# A nanobody at the surface of a bacterial monooxygenase

The starting design was a nanobody set against an antibiotic biosynthesis monooxygenase from Microbacteriaceae, with CDR3 reaching between the target's helices and strands and CDR2 lying alongside.

Target sequence: MPDSADPVTLIATFRAQQGQGSTVMSLISAYGEVVRAEPGNIFFDIYTDRDDSHAFVIIERYQNHDAFQQHLGGAAGAEFNSHLGPLIEGDGSELQFLRMAP

Starting nanobody: QVQLVESGGGLVQAGDSLRLACAASGITKSSIIIGWFRQAPGKEREYIARILWNYDFPYYADSVKGRYTISRDNAKNTAYLQMNSLKPEDTANYYCAAAKLLLSGVGGGDYDYWGQGTQVTVSS

Computed backbone of the complex, before any changes:
């Protein structure tokens, strides 16, 4: 189990609905500026798949467990999610939490 | 579609322990948060704990930190709230709730699915 003092690193993936790629990019770019201003955020890097501009990959890192919990509880994120949800395929994003290799 | 059913409530005495269960169905992907809330008569609903469905990142409100433990049993599709050292002020209707996690989690109170609640009464 991760130590509460250890950094939290994760990958989030989702796919924009057909025709919504630019709108989603604009929304997540604006949201990314808010996330990077959080005291506990180390980075929030936005990518799309090289062969599919609707397939988004977000790589995120937070200083520790508390920092990630504060990110999860933020009001800006709730607002962003309300706008993002209708624009993406499926039920939500996939999250994959990572362990740093030795 | 996610459906939630709480159980385990009841009448107990101050100092007792009680374990609530939230049986979940329809969970199909890793991006679900399970939260516990409580509402005492005449008061606003209070967010008290949460856990990610697939990862052990629990959160506790200050009012219950140290006394309550949230956990999950993958085999039973059930989340648990272990409540220790109960006080009369813990008397409330307890709800579990679930939300889809998009990138930034759930802002306060924006859970998509709710159970019907289970009553906990702590007598002095």
């Amino acid at each position: 189990m991760p130590d509460s003092a250890d950094p939290v690193t994760l990958i989030a993936t989702f796919r924009a609905q057909q025709g919504q790629g630019s709108t989603v990019m604009s929304l997540i770019s604006a949201y990314g500026e808010v996330v990077r201003a959080e005291p506990g955020n180390i980075f929030f890097d936005i990518y799309t798949d090289r062969d599919d501009s609707h397939a988004f990959v977000i790589i995120e890192r937070y200083q520790n467990h508390d920092a990630f919990q504060q990110h999860l509880g933020g009001a800006a994120g709730a607002e962003f999610n309300s706008h993002l949800g209708p624009l993406i395929e499926g039920d939500g994003s996939e999250l994959q939490f990572l362990r740093m290799a030795p | 579609q996610v459906q939630l059913v709480e159980s385990g409530g009841g009448l107990v005495q101050a100092g007792d322990s009680l374990r609530l269960a939230c049986a979940a169905s329809g969970i199909t992907k890793s991006s679900i948060i399970i939260g516990w809330f409580r509402q005492a008569p005449g008061k606003e609903r209070e967010y008290i704990a949460r856990i990610l469905w697939n990862y052990d990142f629990p959160y506790y409100a200050d009012s219950v930190k140290g006394r309550y433990t949230i956990s999950r049993d993958n085999a039973k599709n059930t989340a648990y709230l272990q409540m220790n050292s109960l006080k009369p002020e813990d008397t409330a209707n307890y709800y579990c709730a679930a939300a889809k996690l998009l990138l930034s989690g759930v802002g306060g109170g924006d859970y998509d699915y709710w159970g019907q609640g289970t009553q906990v009464t702590v007598s002095s």

Residues are numbered sequentially, not by an antibody scheme. In CDR3, Leu103 sat in a hydrophobic pocket lined by target Ile28, Ile58 and Phe80. In CDR2, Leu52, Tyr55 and Phe57 gathered around target Phe97, while Arg50 hydrogen-bonded to target Gln69. All structures and changes in binding were computed, not measured. Each mutant was compared with the parent sequence, the best design up to that point.

## The CDR3 tip

The first edit was p.Ser104Gly. The serine had hydrogen-bonded to target Tyr31, Asn81 and the backbone of Gly77. The modelled interface improved, and this mutant became the parent sequence. Gly104 made only a backbone hydrogen bond to target Asn81, and binder Leu102 lost its bond to target Ser93. The contacts did not explain the gain, though glycine may have let the loop turn more easily in a tight space.

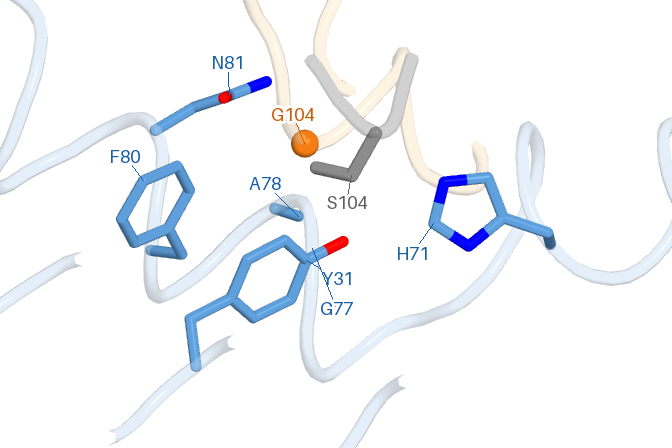
The p.Ser104Gly site, with the old side chain in gray, the new residue in orange, and target residues including Tyr31, Gly77 and Asn81 in blue. In every panel, a dashed line is a polar contact in that particular model; the discussion ignores those that don't recur across predictions.

## CDR2 and the surface around target Phe97

The edit p.Phe57Ser removed a ring that had rested on target Pro2, Val8, His65 and Phe97. Predicted binding was about the same, so the parent sequence stayed. Ser57 kept the backbone bond to target Gln69 and added side-chain hydrogen bonds to His65 and Gln69, which plausibly offset the lost packing.

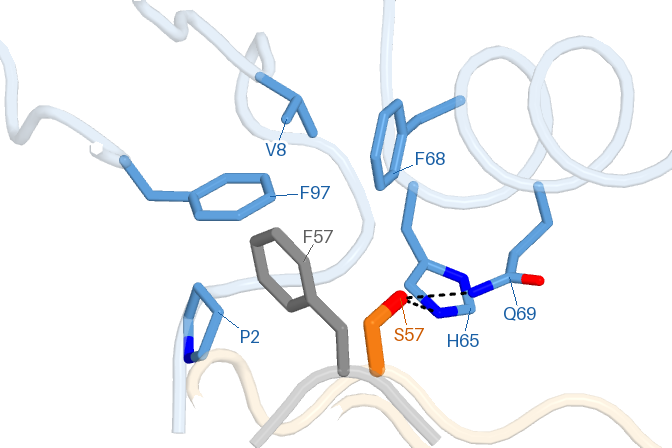
The p.Phe57Ser site beside target Val8, His65, Gln69 and Phe97.

That serine returned in p.Ser30Arg + p.Tyr55Leu + p.Phe57Ser. Binder Ser30 had bonded to target Asp91, while Tyr55 had touched target Phe97 and bonded to the Leu95 backbone. The combination outperformed the parent sequence in silico and replaced it. Leu55 lay against target His65, Phe68 and Phe97, Ser57 repeated its hydrogen bonds, and Arg30 had no stable partner. Leucine may have covered greasy surface vacated by Phe57, but its share could not be separated from the arginine's.

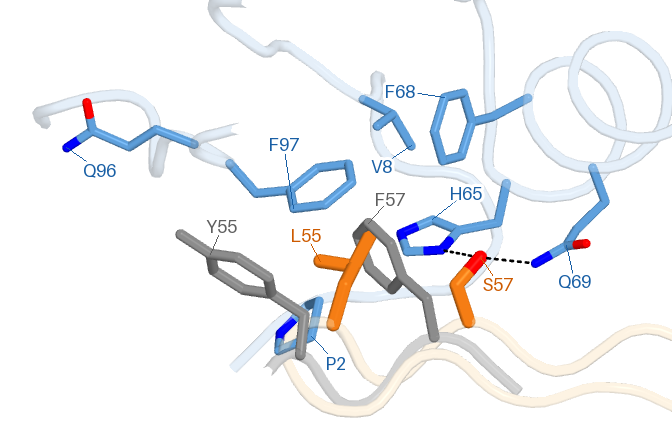
The edits p.Tyr55Leu + p.Phe57Ser with target His65, Phe68, Gln69 and Phe97.

Next came p.Asn54Ala + p.Leu55Asp + p.Pro58Thr + p.Asp110Met. Binder Asn54 and Leu55 had both leaned on target Phe97, Pro58 had grazed target Gln69, and Asp110 had made no lasting contact. The modelled interface deteriorated sharply, and the edits were dropped. Asp55 left the aromatic patch for target Pro2, and binder Ser57 lost hydrogen bonds to target His65 and Gln69. A carboxylate probably suited that patch poorly, although losing the proline could also have mattered.

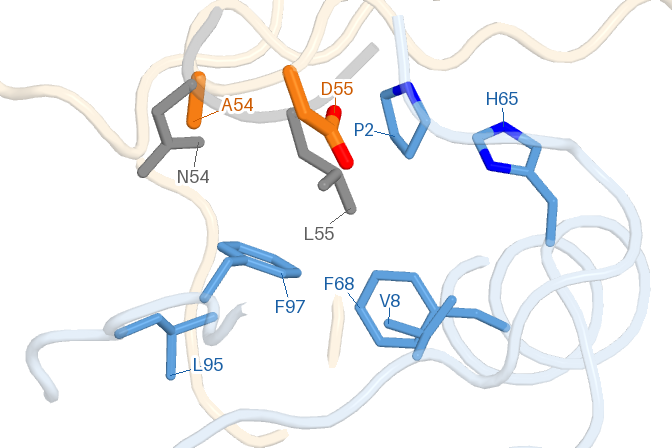
The edits p.Asn54Ala + p.Leu55Asp with target Pro2, His65, Phe68 and Phe97.

## The pocket and its surroundings

In p.Asn54Ala + p.Ala99Leu + p.Leu102Phe + p.Leu103Phe, the alanine edit joined changes in CDR3. Ala99 had lacked a target partner, Leu102 had touched target Asn81 and Gly92, and Leu103 had occupied the pocket. This set was predicted to strengthen binding and was carried forward. Phe103 extended its reach to target Tyr31 and Leu84, while Phe102 spread over target Leu84, Gly85, Ile88 and Ser93. Ala54 stayed on target Phe97, and Leu99 remained out of contact. Fuller occupation of the pocket seemed a likely reason, though no edit was isolated here.

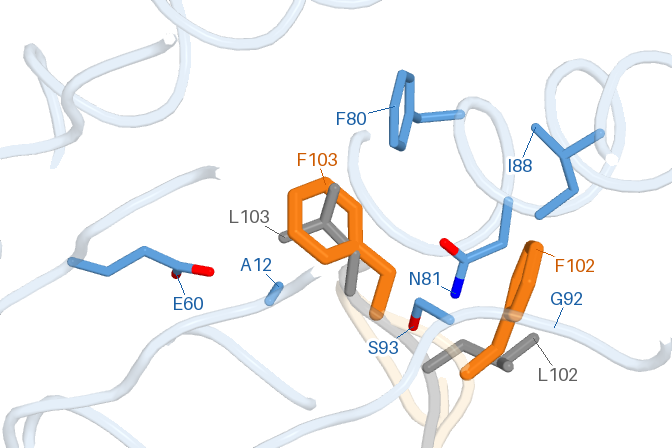
The edits p.Leu102Phe + p.Leu103Phe among target Ala12, Phe80, Asn81, Ile88 and Ser93.

The edit p.Gly108Glu changed a CDR3 glycine with no regular target contact. It made no appreciable difference in silico and was not kept. The glutamate found no partner either, presumably facing solvent.

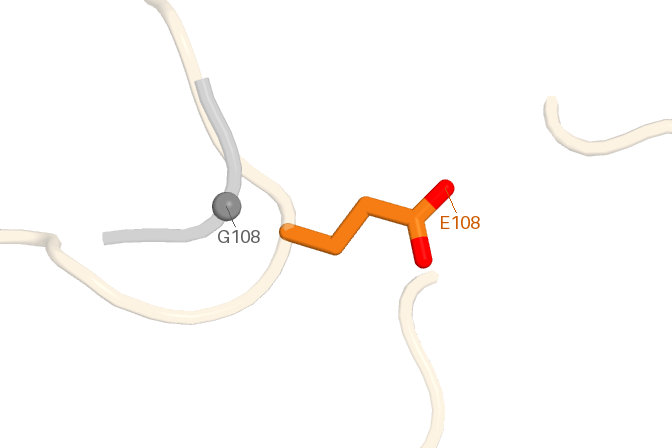
The p.Gly108Glu site, with the old binder laid onto the new pose and no target residue near enough to draw.

The mutant p.Ile33Val + p.Gly108Glu also trimmed a CDR1 isoleucine that had brushed target Leu72. Expected binding again held level, leaving the parent sequence in place. Neither new residue engaged the target, so that light touch had probably been worth little.

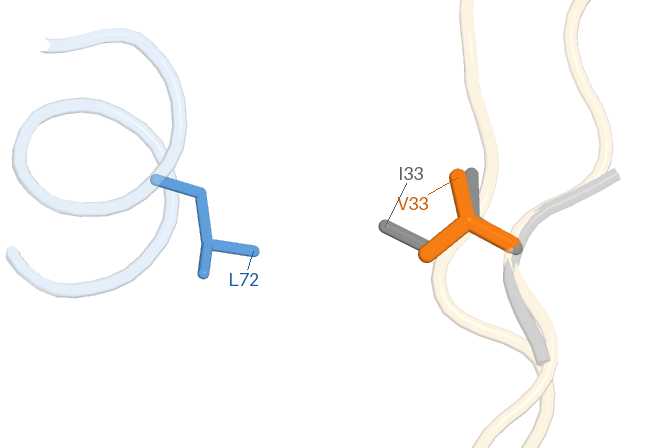
The p.Ile33Val site with target Leu72.

## The helical flank and the pocket rim

In p.Tyr59Leu + p.Val106Arg, the original tyrosine had lain on target Gln69 and hydrogen-bonded to Gln70, while the valine had held target Leu72 through packing and a backbone bond. The pair was expected to hurt and was discarded. Leu59 only skimmed target Gln69, and Arg106 made glancing contacts with target Leu72, Ala78 and Asn81. Either loss of close fit could have been responsible.

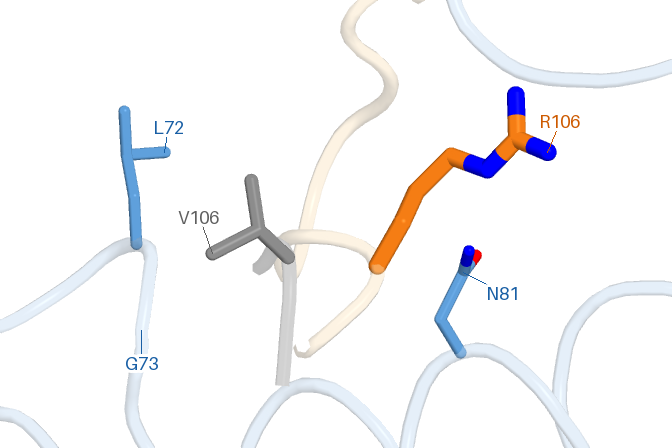
The p.Val106Arg site with target Leu72, Gly73 and Asn81.

With p.Lys100Ser, the residue changed was a CDR3 lysine salt-bridged to target Asp91. This mutant underperformed badly in silico, and the lysine stayed. Ser100 had no steady partner, and binder Phe103 lost contact with target Tyr31 and Ile58. New salt bridges from binder Lys29 to target Asp91 and Glu94 did not compensate, suggesting that the charge pair at position 100 also helped seat CDR3.

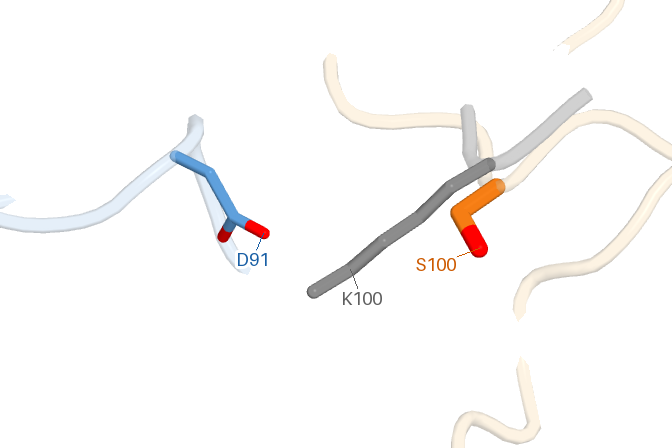
The p.Lys100Ser site with target Asp91.

The single edit p.Tyr59Val revisited the tyrosine on target Gln69 and Gln70. It was predicted to weaken binding and was set aside. Valine still touched Gln69, but the Gln70 bond disappeared, as did binder Arg50's bond to the Gln69 backbone. Like leucine, it probably lacked the reach and polar tip that suited these glutamines.

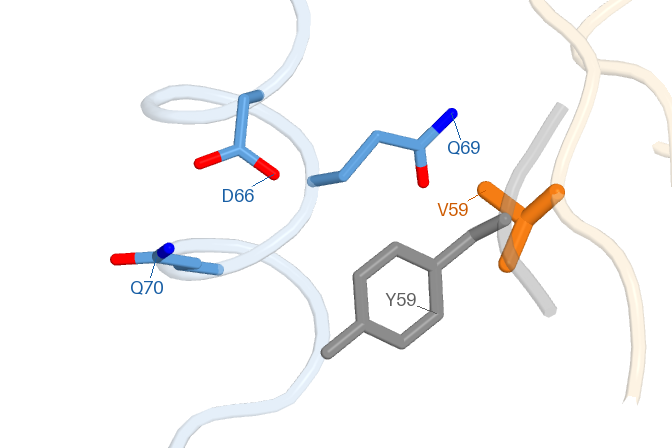
The p.Tyr59Val site with target Asp66, Gln69 and Gln70.

The reversion p.Phe102Leu took away the ring lying across the rim from target Asn81 to Ser93. The modelled interface fared about equally well, and Phe102 remained. Leucine kept target Asn81, Gly92 and Ser93 but gave up Leu84, Gly85 and Ile88. The ring's wider footprint apparently added little, pointing to its companion edits for the earlier gain.

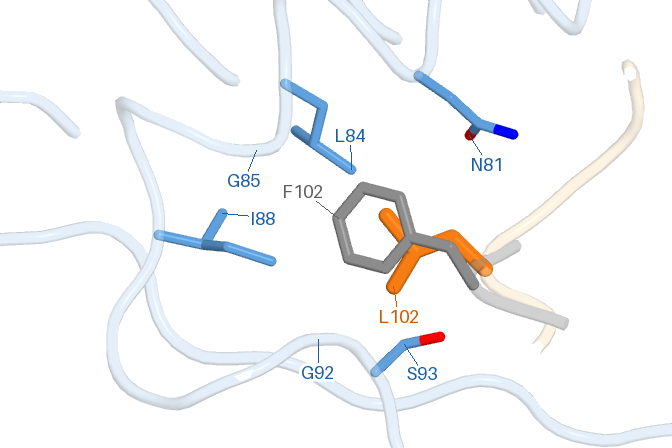
The p.Phe102Leu site with target Asn81, Leu84, Ile88, Gly92 and Ser93.

Next door, p.Leu101Ile altered a leucine spanning target Leu72 and Leu95. The mutant underperformed in silico and was not retained. Isoleucine reached only Leu95, and binder Phe102 came away from target Leu84 and Ile88. Branching nearer the backbone may have spoiled the fit despite the similar hydrophobicity.

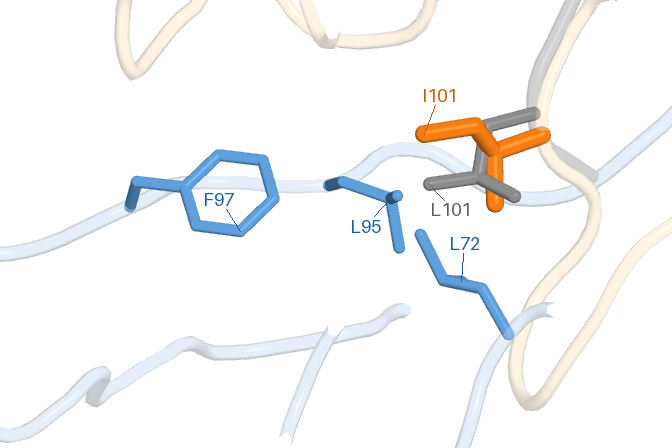
The p.Leu101Ile site with target Leu72, Leu95 and Phe97.

## Across CDR2 and CDR3

The mutant p.Leu55Thr + p.Ser57Arg + p.Phe102Tyr replaced the leucine by then resting on target Val8 and Phe97, the serine bonded to target His65 and Gln69, and the rim phenylalanine. It was expected to hurt greatly and was rejected. No reliable pose emerged, so contacts could not explain the result or assign blame.

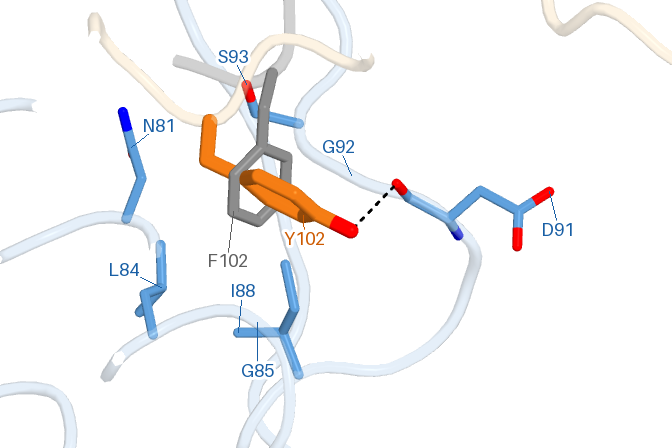
The p.Phe102Tyr site with target Asn81, Leu84, Ile88 and Asp91.

The edit p.Pro58Leu changed a CDR2 proline in only faint contact with target Gln69. Predicted binding weakened severely, and proline was retained. Leucine touched Gln69 just as lightly, but binder Ser57 lost its bond to target His65, and Phe103 lost contact with target Ile58. The proline's value probably lay in restraining the backbone and positioning its neighbours.

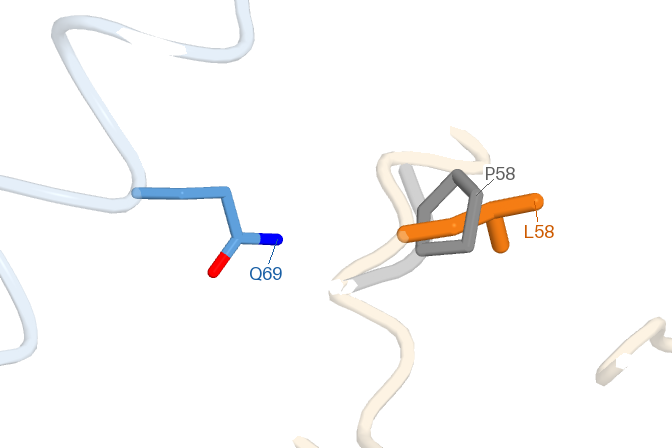
The p.Pro58Leu site with target Gln69.

In p.Ala54Val + p.Pro58Ser + p.Gly104Thr, that proline changed along with the alanine on target Phe97 and the glycine bonded to target Asn81. The modelled interface deteriorated greatly, so the parent sequence stood. Val54 and Ser58 kept similar contacts, while Thr104 bonded to target Tyr31 and touched His71, and binder Lys100 lost its salt bridge. Replacing the proline or the glycine may have distorted a loop, in keeping with the single edits at those positions.

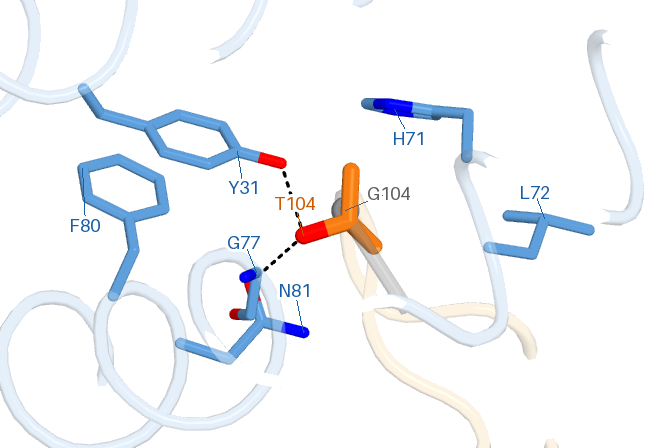
The p.Gly104Thr site with target Tyr31, His71 and Asn81.

The pair p.Gly108Glu + p.Asp112Lys altered CDR3 residues that had no consistent target contact. It outperformed the parent sequence in silico and took its place. Neither new side chain engaged the target, and binder Val106 lost its backbone bond to target Leu72, so the contacts offered no explanation. Because Glu108 alone had been neutral, Lys112 was implicated, by itself or with the glutamate, perhaps through loop shape or longer-range electrostatics.

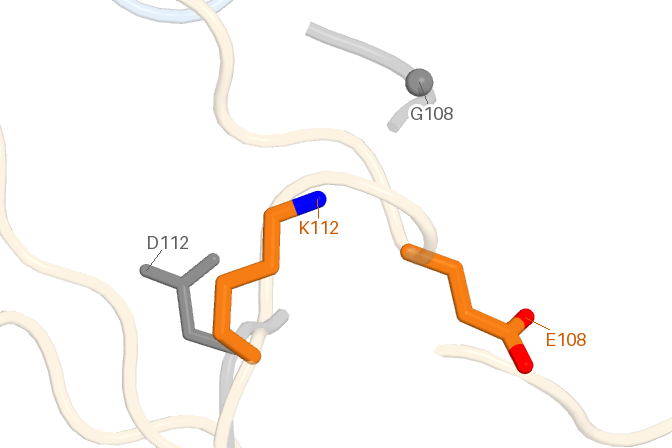
The edits p.Gly108Glu + p.Asp112Lys, with the old binder laid onto the new pose and no target residue near enough to draw.

The mutant p.Arg50Val + p.Leu55Glu + p.Tyr59Asn + p.Gly104Phe changed the arginine and tyrosine holding target Gln69 and Gln70, the leucine on target Val8 and Phe97, and the glycine at target Asn81. It was predicted to weaken binding drastically and was dropped. The binder could not be placed with confidence, leaving no contacts to interpret. Lost hydrogen bonds, charge on a greasy patch and crowding at the tip were all possible causes.

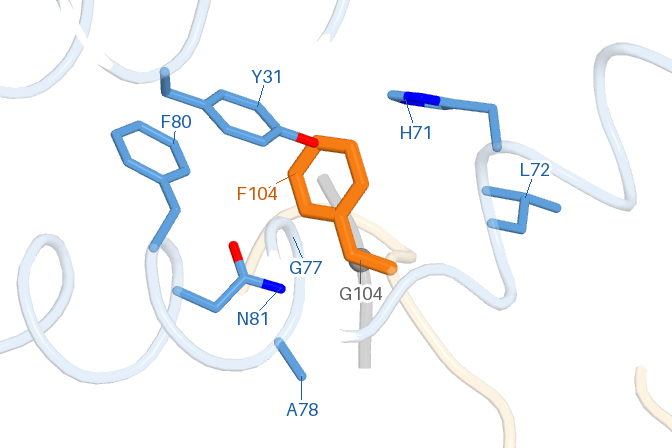
The p.Gly104Phe site with target Tyr31, His71, Phe80 and Asn81.

## The whole interface

The best design carried p.Ser30Arg + p.Asn54Ala + p.Tyr55Leu + p.Phe57Ser + p.Ala99Leu + p.Leu102Phe + p.Leu103Phe + p.Ser104Gly + p.Gly108Glu + p.Asp112Lys. It far outperformed the start in silico, with a confidently modelled interface in which binder Arg30 now formed a salt bridge with target Glu94.

Final nanobody: QVQLVESGGGLVQAGDSLRLACAASGITKRSIIIGWFRQAPGKEREYIARILWALDSPYYADSVKGRYTISRDNAKNTAYLQMNSLKPEDTANYYCAALKLFFGGVGEGDYKYWGQGTQVTVSS

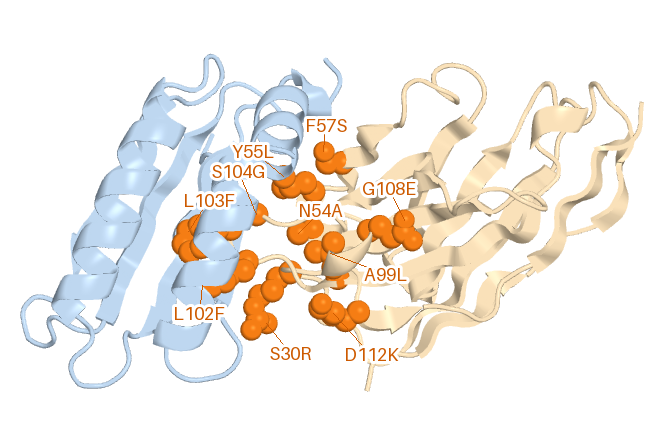
The final complex, with the target in pale blue, the binder in pale orange and side chains that differ from the start as orange spheres.

In CDR3, the predictions favored a large hydrophobic residue in the pocket, Phe103 in the best design, supported by Gly104 at the tip, Leu101 across target Leu72 and Leu95, and Lys100 paired with target Asp91. Position 102 accepted leucine or phenylalanine, and lysine was preferred to aspartate at 112 alongside Glu108.

In CDR2, they favored nonpolar cover for target Phe97 from positions 52, 54 and 55, with Arg50, Ser57 and Tyr59 hydrogen-bonding along target His65, Gln69 and Gln70, though phenylalanine had also served at 57. Single edits argued against replacing binder Pro58 or Lys100, shortening Tyr59, or putting isoleucine at 101. Acidic or small polar residues at 55 and bulky ones at 104 also looked best avoided, although that evidence came only from combined edits.